Biochemist: The target is a LuxR family transcriptional regulator from Isorropodon fossajaponicum symbiont.

Target sequence: MLFCVLLQSILFWHEIVINSRYTQDLQQDLQQANKDKKTYSKQIKIFKNELFKVLEIQFKEWSLSKSEQEVALLLLLKGLSLEEISQIRGTKEKTIRQQQASTIYQKSNLKGRHELSAYFAVKSLF

Starting antibody Fv, with heavy (HC) and light (LC) chains each numbered sequentially: VH: QVQLQQSAAELARPGASVKMSCKASGYDFTRSQMHWIKQRPGQGLEWIGYILPLIDLTEYNQKFRDKTTLTADKSSSTAYMQLSSLTSEDSAVYYCARLHGYPSGLDYWGQGTLVTVSA VL: QAVVTQESALTTSPGETVTLTCRSSTGPVTEGNGPNWVQEKPDHLFTGLIGGTSDRFPGVPARFSGSLIGDKAALTITGAQTEDEAIYFCALVYDVDPVFGGGTKLTVL

This is the structural model for those sequences.
């Protein structure tokens, strides 16, 4: 009787300690993962800024206006339709297609979105 | 319901910096341009710049390029504007306004943040 | 540098039709300038009215309409009401830069 009660108390206390340590370890792992995520997020932002500088140099060499530069950036992003670009810029889709996109291809001597993406070797980073 | 809630008025000394916020709700913050506009007492409106949070793209009026920094936090749907090297000419009310995609225009405006620069 | 010009003040009466205009220093105003109109009421209450030349934003009363008239953008208030007393700004976009007019103070007596 006495040995059984003492043994159960030791096992119960051991389980509490293990569960408490497990919970602390899990909280620490979550905190570290959050710090790592913040670090990578800062590095990605720095890379995006340098990429925008390089693209801006080329866009200026093609004599793109600021609106044409913005359209060119949005054309480089995967998954954006001309309708989505129209909604973001507040410009009619027809104007995006017929005037701005066509002018970008004319000024760059590229045949379309696929050649524009290939020229910069840019994958969707966004 | 679209709302733009701006931060409280700022009182600052010449040469200091201030950072104000514009918290957006009721729409897709990341895919809409957020514009910033200056109004001095008895003056009209001056466009400062915009940020497109989707790609962190900023454009500035040349007059304000060295004065202002526009940022956005997508997780909190909050746009920020920092004014540096304050002078008395920076005393104004500053507004954030979202661009409506189509039709194009600034449809919703924040209530404004008053910045007062005095010695 | 583009300059956008509006009437400084206009006076009307309840029930009357009034038209505000918006001129560009660079030439005729076109749909490409994305003419848009903003109302400022007392205590810095700004609300967009019209975008894309003629399209009302949701919730804007039907008495407000936008158009191009000659070389200018225009905001017409058909059947002005006393609560329409406000300052009205137009904005014209040049490339990516909106440029505001000086604003028209509308008085409704």
């Amino acid at each position: 009787m006495l040995f059984c009660v003492l043994l159960q108390s030791i096992l119960f206390w051991h389980e509490i300690v293990i569960n408490s340590r497990y919970t602390q370890d899990l909280q620490q792992d979550l905190q570290q993962a959050n710090k790592d995520k913040k670090t990578y997020s800062k590095q990605i932002k720095i890379f995006k800024n340098e990429l925008f500088k390089v693209l801006e140099i080329q866009f200026k060499e093609w004599s793109l206006s600021k609106s044409e530069q913005e359209v060119a950036l949005l054309l480089l992003l995967k998954g954006l339709s001309l309708e989505e670009i129209s909604q973001i810029r507040g410009t009619k889709e027809k104007t995006i297609r017929q005037q701005q996109a066509s002018t970008i291809y004319q000024k760059s001597n590229l045949k379309g979105r696929h050649e524009l993406s290939a020229y910069f070797a840019v994958k969707s980073l966004f | 319901q679209v709302q733009l809630q701006q931060s409280a008025a700022e009182l600052a000394r010449p040469g200091a910096s201030v950072k104000m916020s514009c918290k957006a709700s009721g729409y897709d913050f990341t895919r809409s341009q957020m514009h910033w506009i200056k109004q001095r007492p008895g003056q009209g409106l001056e466009w400062i710049g915009y940020i497109l949070p989707l790609i962190d793209l900023t454009e500035y009026n040349q007059k304000f390029r060295d004065k202002t920094t526009l940022t956005a936090d997508k997780s909190s749907s909050t746009a920020y504007m920092q004014l540096s090297s304050l002078t008395s000419e920076d005393s104004a009310v500053y507004y954030c306004a979202r661009l409506h995609g189509y039709p194009s225009g600034l449809d919703y405006w924040g209530q404004g943040t008053l910045v007062t620069v005095s010695a | 540098q583009a300059v956008v010009t509006q009437e400084s003040a206009l006076t009307t009466s309840p029930g009357e039709t009034v038209t505000l205009t918006c001129r560009s220093s660079t030439g005729p105003v076109t749909e490409g300038n994305g003419p848009n109109w903003v109302q400022e009421k007392p205590d810095h209450l700004f609300t967009g009215l019209i975008g894309g030349t003629s399209d009302r934003f949701p919730g804007v009363p039907a008495r407000f309409s936008g158009s191009l008239i000659g070389d200018k953008a225009a905001l017409t208030i058909t059947g002005a009401q006393t609560e329409d007393e406000a300052i009205y700004f137009c904005a014209l976009v040049y490339d990516v830069d909106p440029v505001f007019g000086g604003g028209t103070k509308l008085t409704v007596l």

Structural biologist: Every structure and outcome here is predicted, and no affinity is measured.

Biochemist: What does the first step, HC p.Ser104Pro, do?

Structural biologist: It is predicted to improve binding and becomes the incumbent. In CDR-H3, proline gives up serine's hydrogen bond to the backbone of target Gly90 but still rests against that residue. HC Gln33 and Tyr102 gain hydrogen bonds to target Ile88 and Gln87, respectively, so the benefit may come from better-seated neighbours.

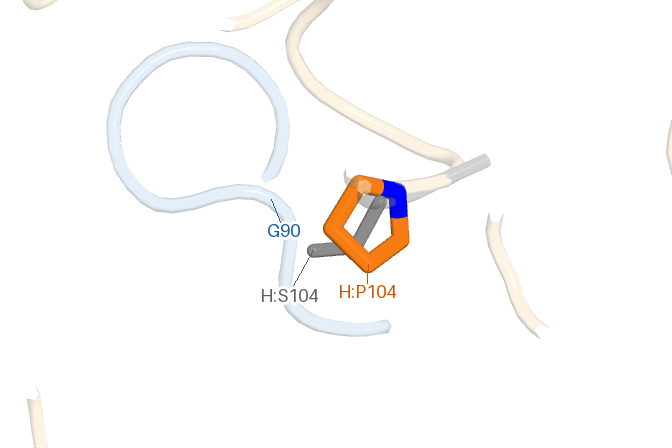
HC p.Ser104Pro beside target Gly90, with the old side chain gray, the new one orange and target residues blue. These views use one predicted model apiece and draw its polar contacts as dashes; some don't hold up in repeat predictions, and the text doesn't count them.

Biochemist: Next is HC p.Leu52Met + p.Leu54Phe + p.Leu57Val + p.Gly101Asn.

Structural biologist: The calculation strongly disfavors it, yielding no reliable complex. In the incumbent's CDR-H2, Leu52 meets target Ile88 and Leu57 meets target Glu70 and Leu73, while HC Leu54 and Gly101 only graze the surface. Reshaping these leucines may spoil a hydrophobic fit, but no single change can be blamed.

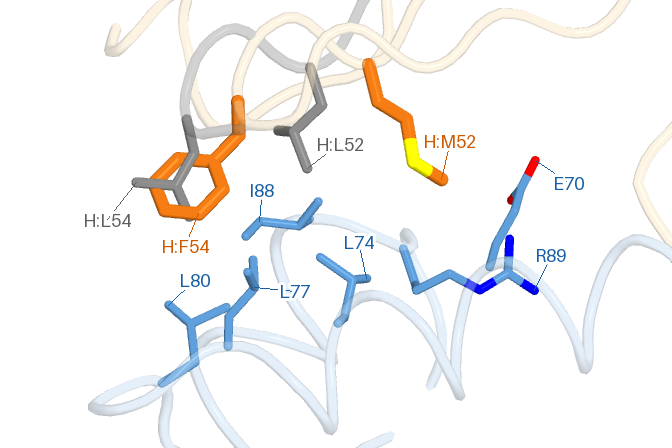
HC p.Leu52Met + p.Leu54Phe near target Leu74, Leu77, Leu80 and Ile88.

Biochemist: And HC p.Arg31Ser + p.Leu52Phe + p.Ile55Leu + p.Leu57Tyr?

Structural biologist: Binding is predicted to be severely impaired, and the placement is uncertain. Serine cannot keep the salt bridge from Arg31, in CDR-H1, to target Glu84. The other changes put aromatic rings where leucines fitted and alter the branching of the side chain against target Leu77. Any could contribute.

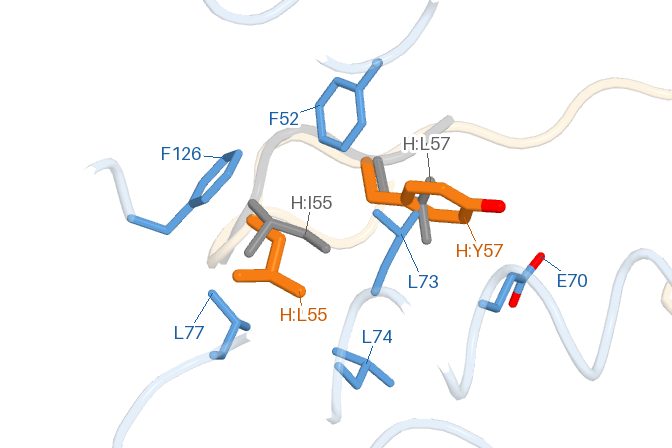
HC p.Ile55Leu + p.Leu57Tyr laid onto the incumbent's pose, near target Phe52, Glu70, Leu73 and Leu77.

Biochemist: What about HC p.Gln33Tyr alone?

Structural biologist: Predicted binding is essentially unchanged, so the incumbent stays. Glutamine hydrogen-bonds to the backbone of target Ile88, whereas tyrosine bonds to target Glu70 and Arg89 and lies against Ile88 and Arg89. However, HC Leu57 loses target Leu73 and HC Tyr102 loses its bond to target Gln87. Gains and losses may cancel.

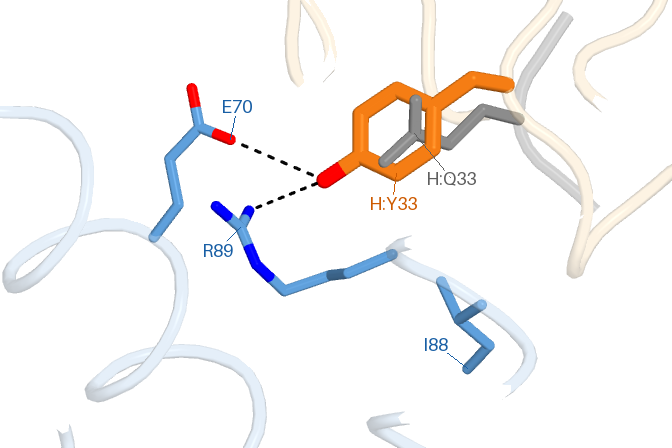
HC p.Gln33Tyr with target Glu70, Ile88 and Arg89.

Biochemist: How does HC p.Thr58Ala fare?

Structural biologist: The calculation is indifferent, and the change is not kept. Neither side chain at this CDR-H2 position makes lasting contact with the target. HC Leu54 settles against target Leu77, without evident benefit.

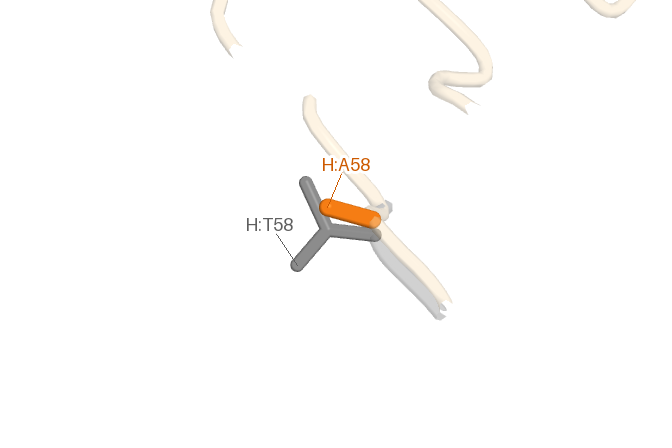
HC p.Thr58Ala, with no target residue close enough to draw.

Biochemist: Then comes HC p.Tyr50Asp + p.Leu52Pro + p.Tyr102Arg + LC p.Glu31Gln.

Structural biologist: That is heavily disfavored by the calculation, with no dependable pose. HC Tyr50 hydrogen-bonds to target Glu70, which an aspartate would probably repel. Proline could distort CDR-H2, and arginine replaces a ring lying along target Gly90, Thr91 and Lys92. LC Glu31 has no stable target contact to lose. These effects cannot be separated.

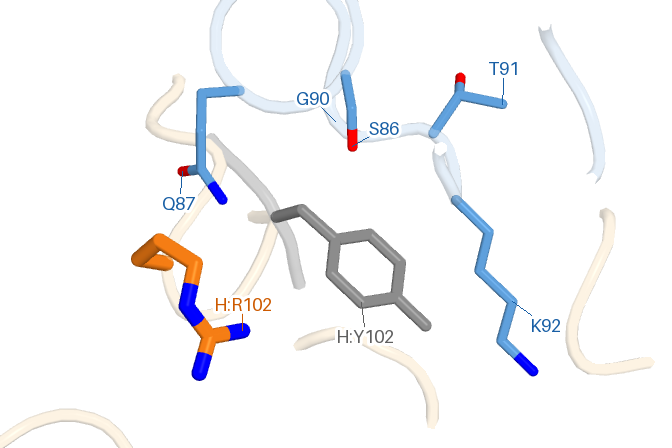
HC p.Tyr102Arg laid onto the incumbent's pose, near target Gln87, Gly90, Thr91 and Lys92.

Biochemist: What happens with LC p.Gly34Tyr?

Structural biologist: It is predicted to impair binding. Glycine in CDR-L1 makes no lasting target contact, and tyrosine merely brushes target Gly90 and Thr91. Those contacts do not explain the decline.

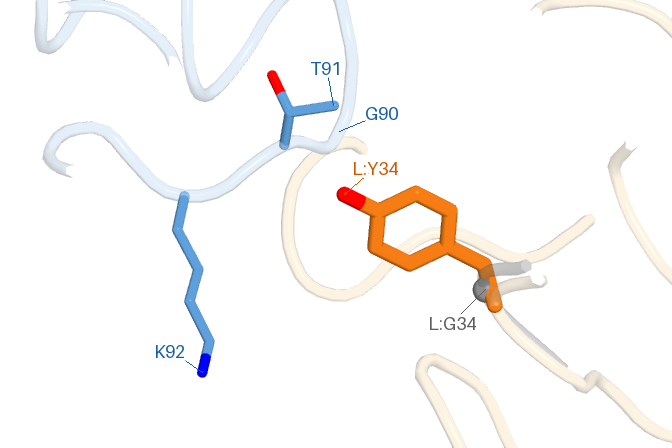
LC p.Gly34Tyr near target Gly90, Thr91 and Lys92.

Biochemist: And HC p.Leu52Tyr?

Structural biologist: This change alone is predicted to impair binding sharply, leaving no trustworthy complex. Leucine sits against target Ile88, and I infer that the spot suits its size and shape and has no room for a long ring with a polar tip.

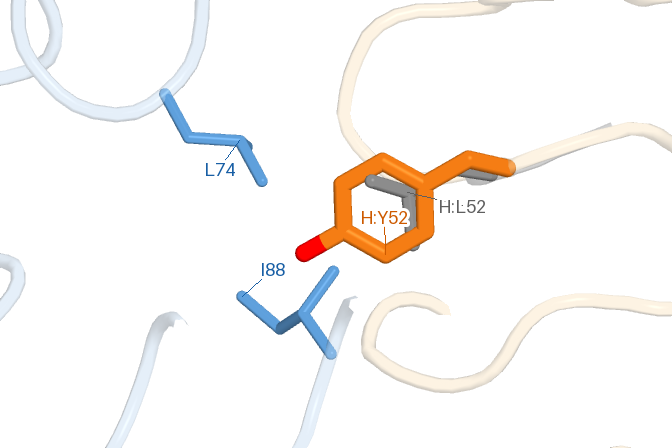
HC p.Leu52Tyr near target Leu74 and Ile88.

Biochemist: Next, HC p.Arg31Phe + p.Ile55Val + p.Leu57Arg + p.Leu99Tyr.

Structural biologist: The calculation disfavors the set. Phe31 trades the salt bridge to target Glu84 for contact with Ile88. Val55 keeps target Leu77 and adds Leu73, while Arg57 retains leucine's partners and hydrogen-bonds to target Gln69. Tyr99 bonds to the backbone of target Arg89, which leucine only skimmed. These additions apparently do not offset the lost salt bridge and the lost bonds to target Ile88 and Gln87.

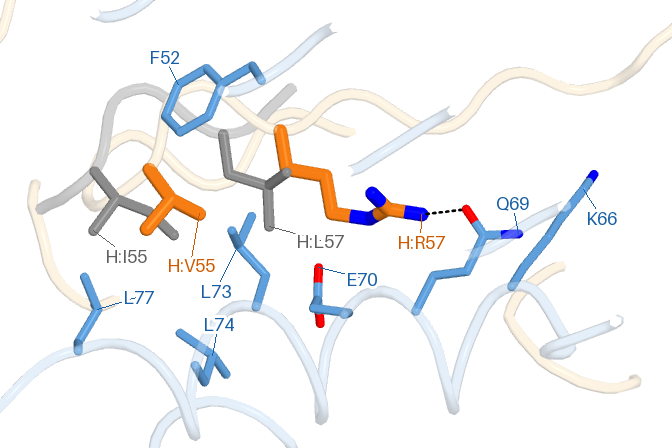
HC p.Ile55Val + p.Leu57Arg with target Gln69, Glu70, Leu73 and Leu77.

Biochemist: What does HC p.Arg31Phe do by itself?

Structural biologist: It too is predicted to impair binding. The ring again reaches target Ile88 at the cost of the Glu84 salt bridge, and LC Asp95 loses a hydrogen bond to target Ser67. Charge pairing seems worth more here than a hydrophobic contact, which could account for part of the previous result.

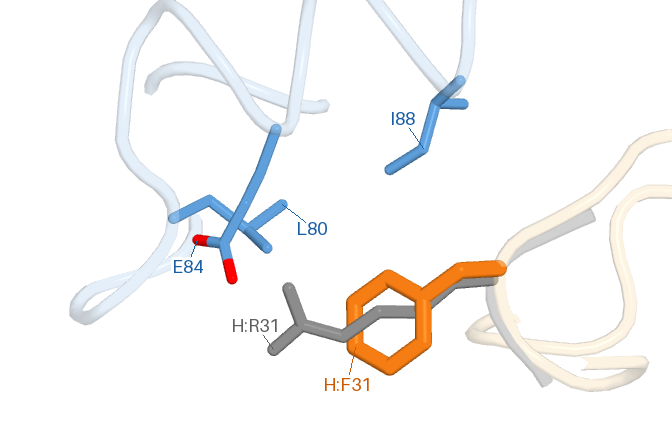
HC p.Arg31Phe near target Leu80, Glu84 and Ile88.

Biochemist: How about HC p.Leu52Val + p.Tyr102Arg?

Structural biologist: The pair is disfavored by the calculation. The shorter valine hardly reaches target Ile88. Arginine forms a salt bridge with target Glu83 but abandons tyrosine's contacts with target Gln87 and Gly90 through Lys92. Either loss might outweigh the new charge pair.

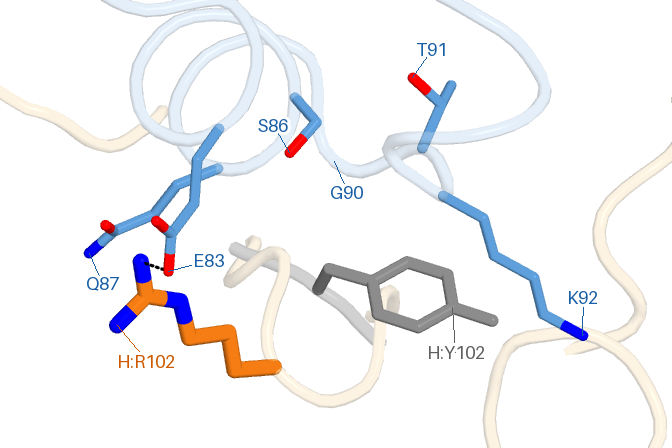
HC p.Tyr102Arg with target Glu83, Gln87, Gly90, Thr91 and Lys92.

Biochemist: Now HC p.Leu99Ile + p.His100Gly + p.Pro104Tyr + LC p.Gly34Tyr.

Structural biologist: The calculation favors this step, and all four changes enter the incumbent. HC Tyr104 keeps the contact with target Gly90 and adds a backbone-to-backbone hydrogen bond, which proline, lacking an amide hydrogen, could not donate. LC Tyr34 now rests on target Thr91. HC position 99 stays marginal and 100 stays off the target, while HC Gln33 loses its bond to target Ile88 and HC Glu59 its salt bridge to target Lys66. Since LC Tyr34 was disfavored alone, the altered CDR-H3 may accommodate it better, but the credit belongs to the group.

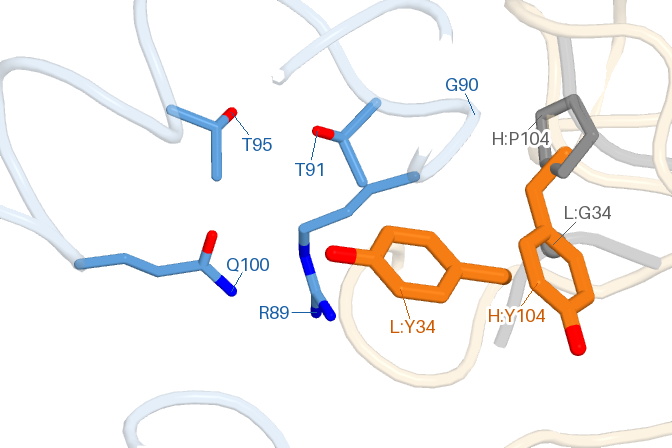
HC p.Pro104Tyr + LC p.Gly34Tyr near target Arg89, Gly90 and Thr91.

Biochemist: What follows from HC p.Gln33Tyr + LC p.Tyr34Leu?

Structural biologist: Binding is predicted to improve, making this the incumbent. HC Gln33 had only a faint hold on target Glu70 and Ile88. Tyrosine hydrogen-bonds to target Glu70 and Arg89 and lays its ring against Ile88 and Arg89, and HC Tyr50 gains packing against Glu70. LC Leu34 keeps the target Thr91 contact with less bulk. Tyr33 was neutral earlier, so the gain could reflect its new surroundings, the leucine, or both.

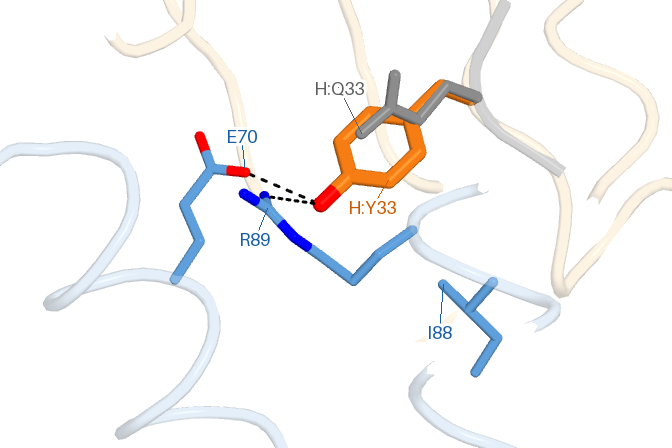
HC p.Gln33Tyr among target Glu70, Ile88 and Arg89.

Biochemist: And HC p.Arg31Gly + p.Tyr33Ile + p.Tyr50Phe + LC p.Leu34Ala?

Structural biologist: The calculation disfavors this by a wide margin and cannot place the antibody with confidence. Gone are the charge that pairs with target Glu84 and both hydroxyls serving target Glu70, and alanine offers target Thr91 less surface. The polar losses are plausible causes, though none is isolated.

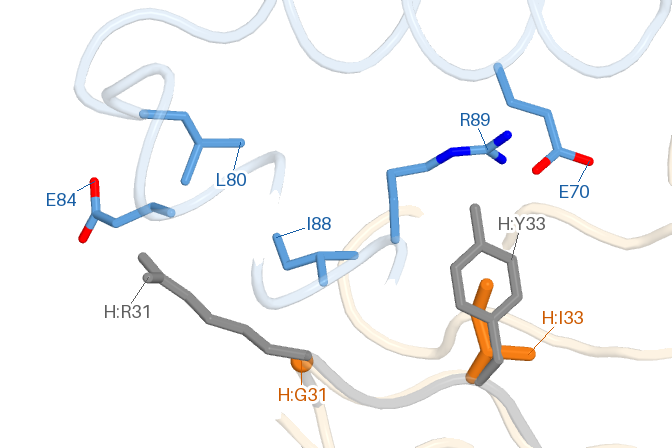
HC p.Arg31Gly + p.Tyr33Ile laid onto the incumbent's pose, near target Glu70, Glu84, Ile88 and Arg89.

Biochemist: What of HC p.Ile55Ser + LC p.Asp95Glu?

Structural biologist: It is predicted to impair binding greatly, with no credible pose. HC Ile55 covers target Leu73 and Leu77, which a small polar serine would do poorly. LC Asp95, in CDR-L3, hydrogen-bonds to target Ser65 and the backbone of Lys66 and Ser67. Glutamate keeps the charge, but its extra carbon may overshoot. Either change could be responsible.

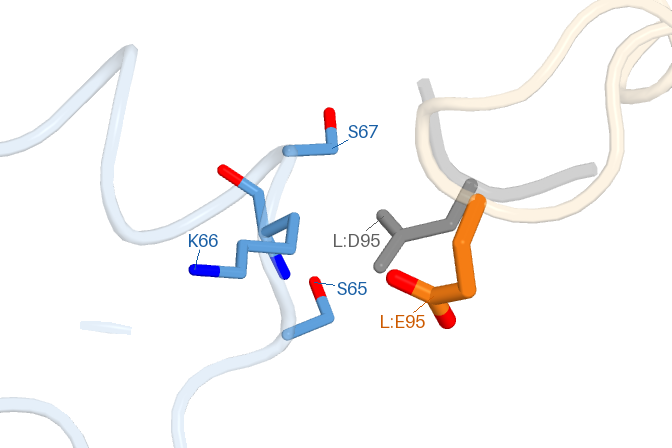
LC p.Asp95Glu laid onto the incumbent's pose, near target Ser65, Lys66 and Ser67.

Biochemist: Which design is best overall?

Structural biologist: The incumbent from step 13, strongly favored over the start by the calculation and with a confidently modelled interface. It carries HC p.Gln33Tyr + p.Leu99Ile + p.His100Gly + p.Ser104Tyr + LC p.Gly34Leu.

Final sequence: VH: QVQLQQSAAELARPGASVKMSCKASGYDFTRSYMHWIKQRPGQGLEWIGYILPLIDLTEYNQKFRDKTTLTADKSSSTAYMQLSSLTSEDSAVYYCARIGGYPYGLDYWGQGTLVTVSA VL: QAVVTQESALTTSPGETVTLTCRSSTGPVTEGNLPNWVQEKPDHLFTGLIGGTSDRFPGVPARFSGSLIGDKAALTITGAQTEDEAIYFCALVYDVDPVFGGGTKLTVL

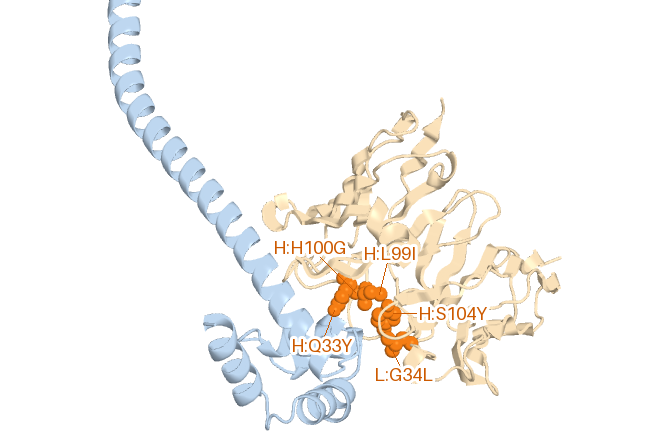
The final complex, with the target pale blue, the binder pale orange and side chains that differ from the start as orange spheres.

Biochemist: So what does this target want from a binder?

Structural biologist: The predictions favor aliphatic side chains at HC 52, 54, 55 and 57 over target Ile88, Leu77 and Leu73, especially leucine at 52. Around them, the favored design pairs HC Arg31 with target Glu84, HC Asp56 with target Lys48 and HC Glu59 with target Lys66, and offers target Glu70 the hydroxyls of HC Tyr33 and Tyr50. HC Tyr102, HC Tyr104 and LC Leu34 line the target's loop from Gly90 to Lys92, while the short acid LC Asp95 and its neighbour Val96 hold the stretch from Ser65 to Ser67.

The predictions argue against tyrosine at HC 52, phenylalanine in place of HC Arg31, and tyrosine at LC 34 without accompanying changes. Less certainly, since these changes come in groups, they discourage shrinking HC Leu52, making HC 55 polar, removing the hydroxyls at HC 33 and 50, putting arginine at HC 102 or lengthening LC Asp95.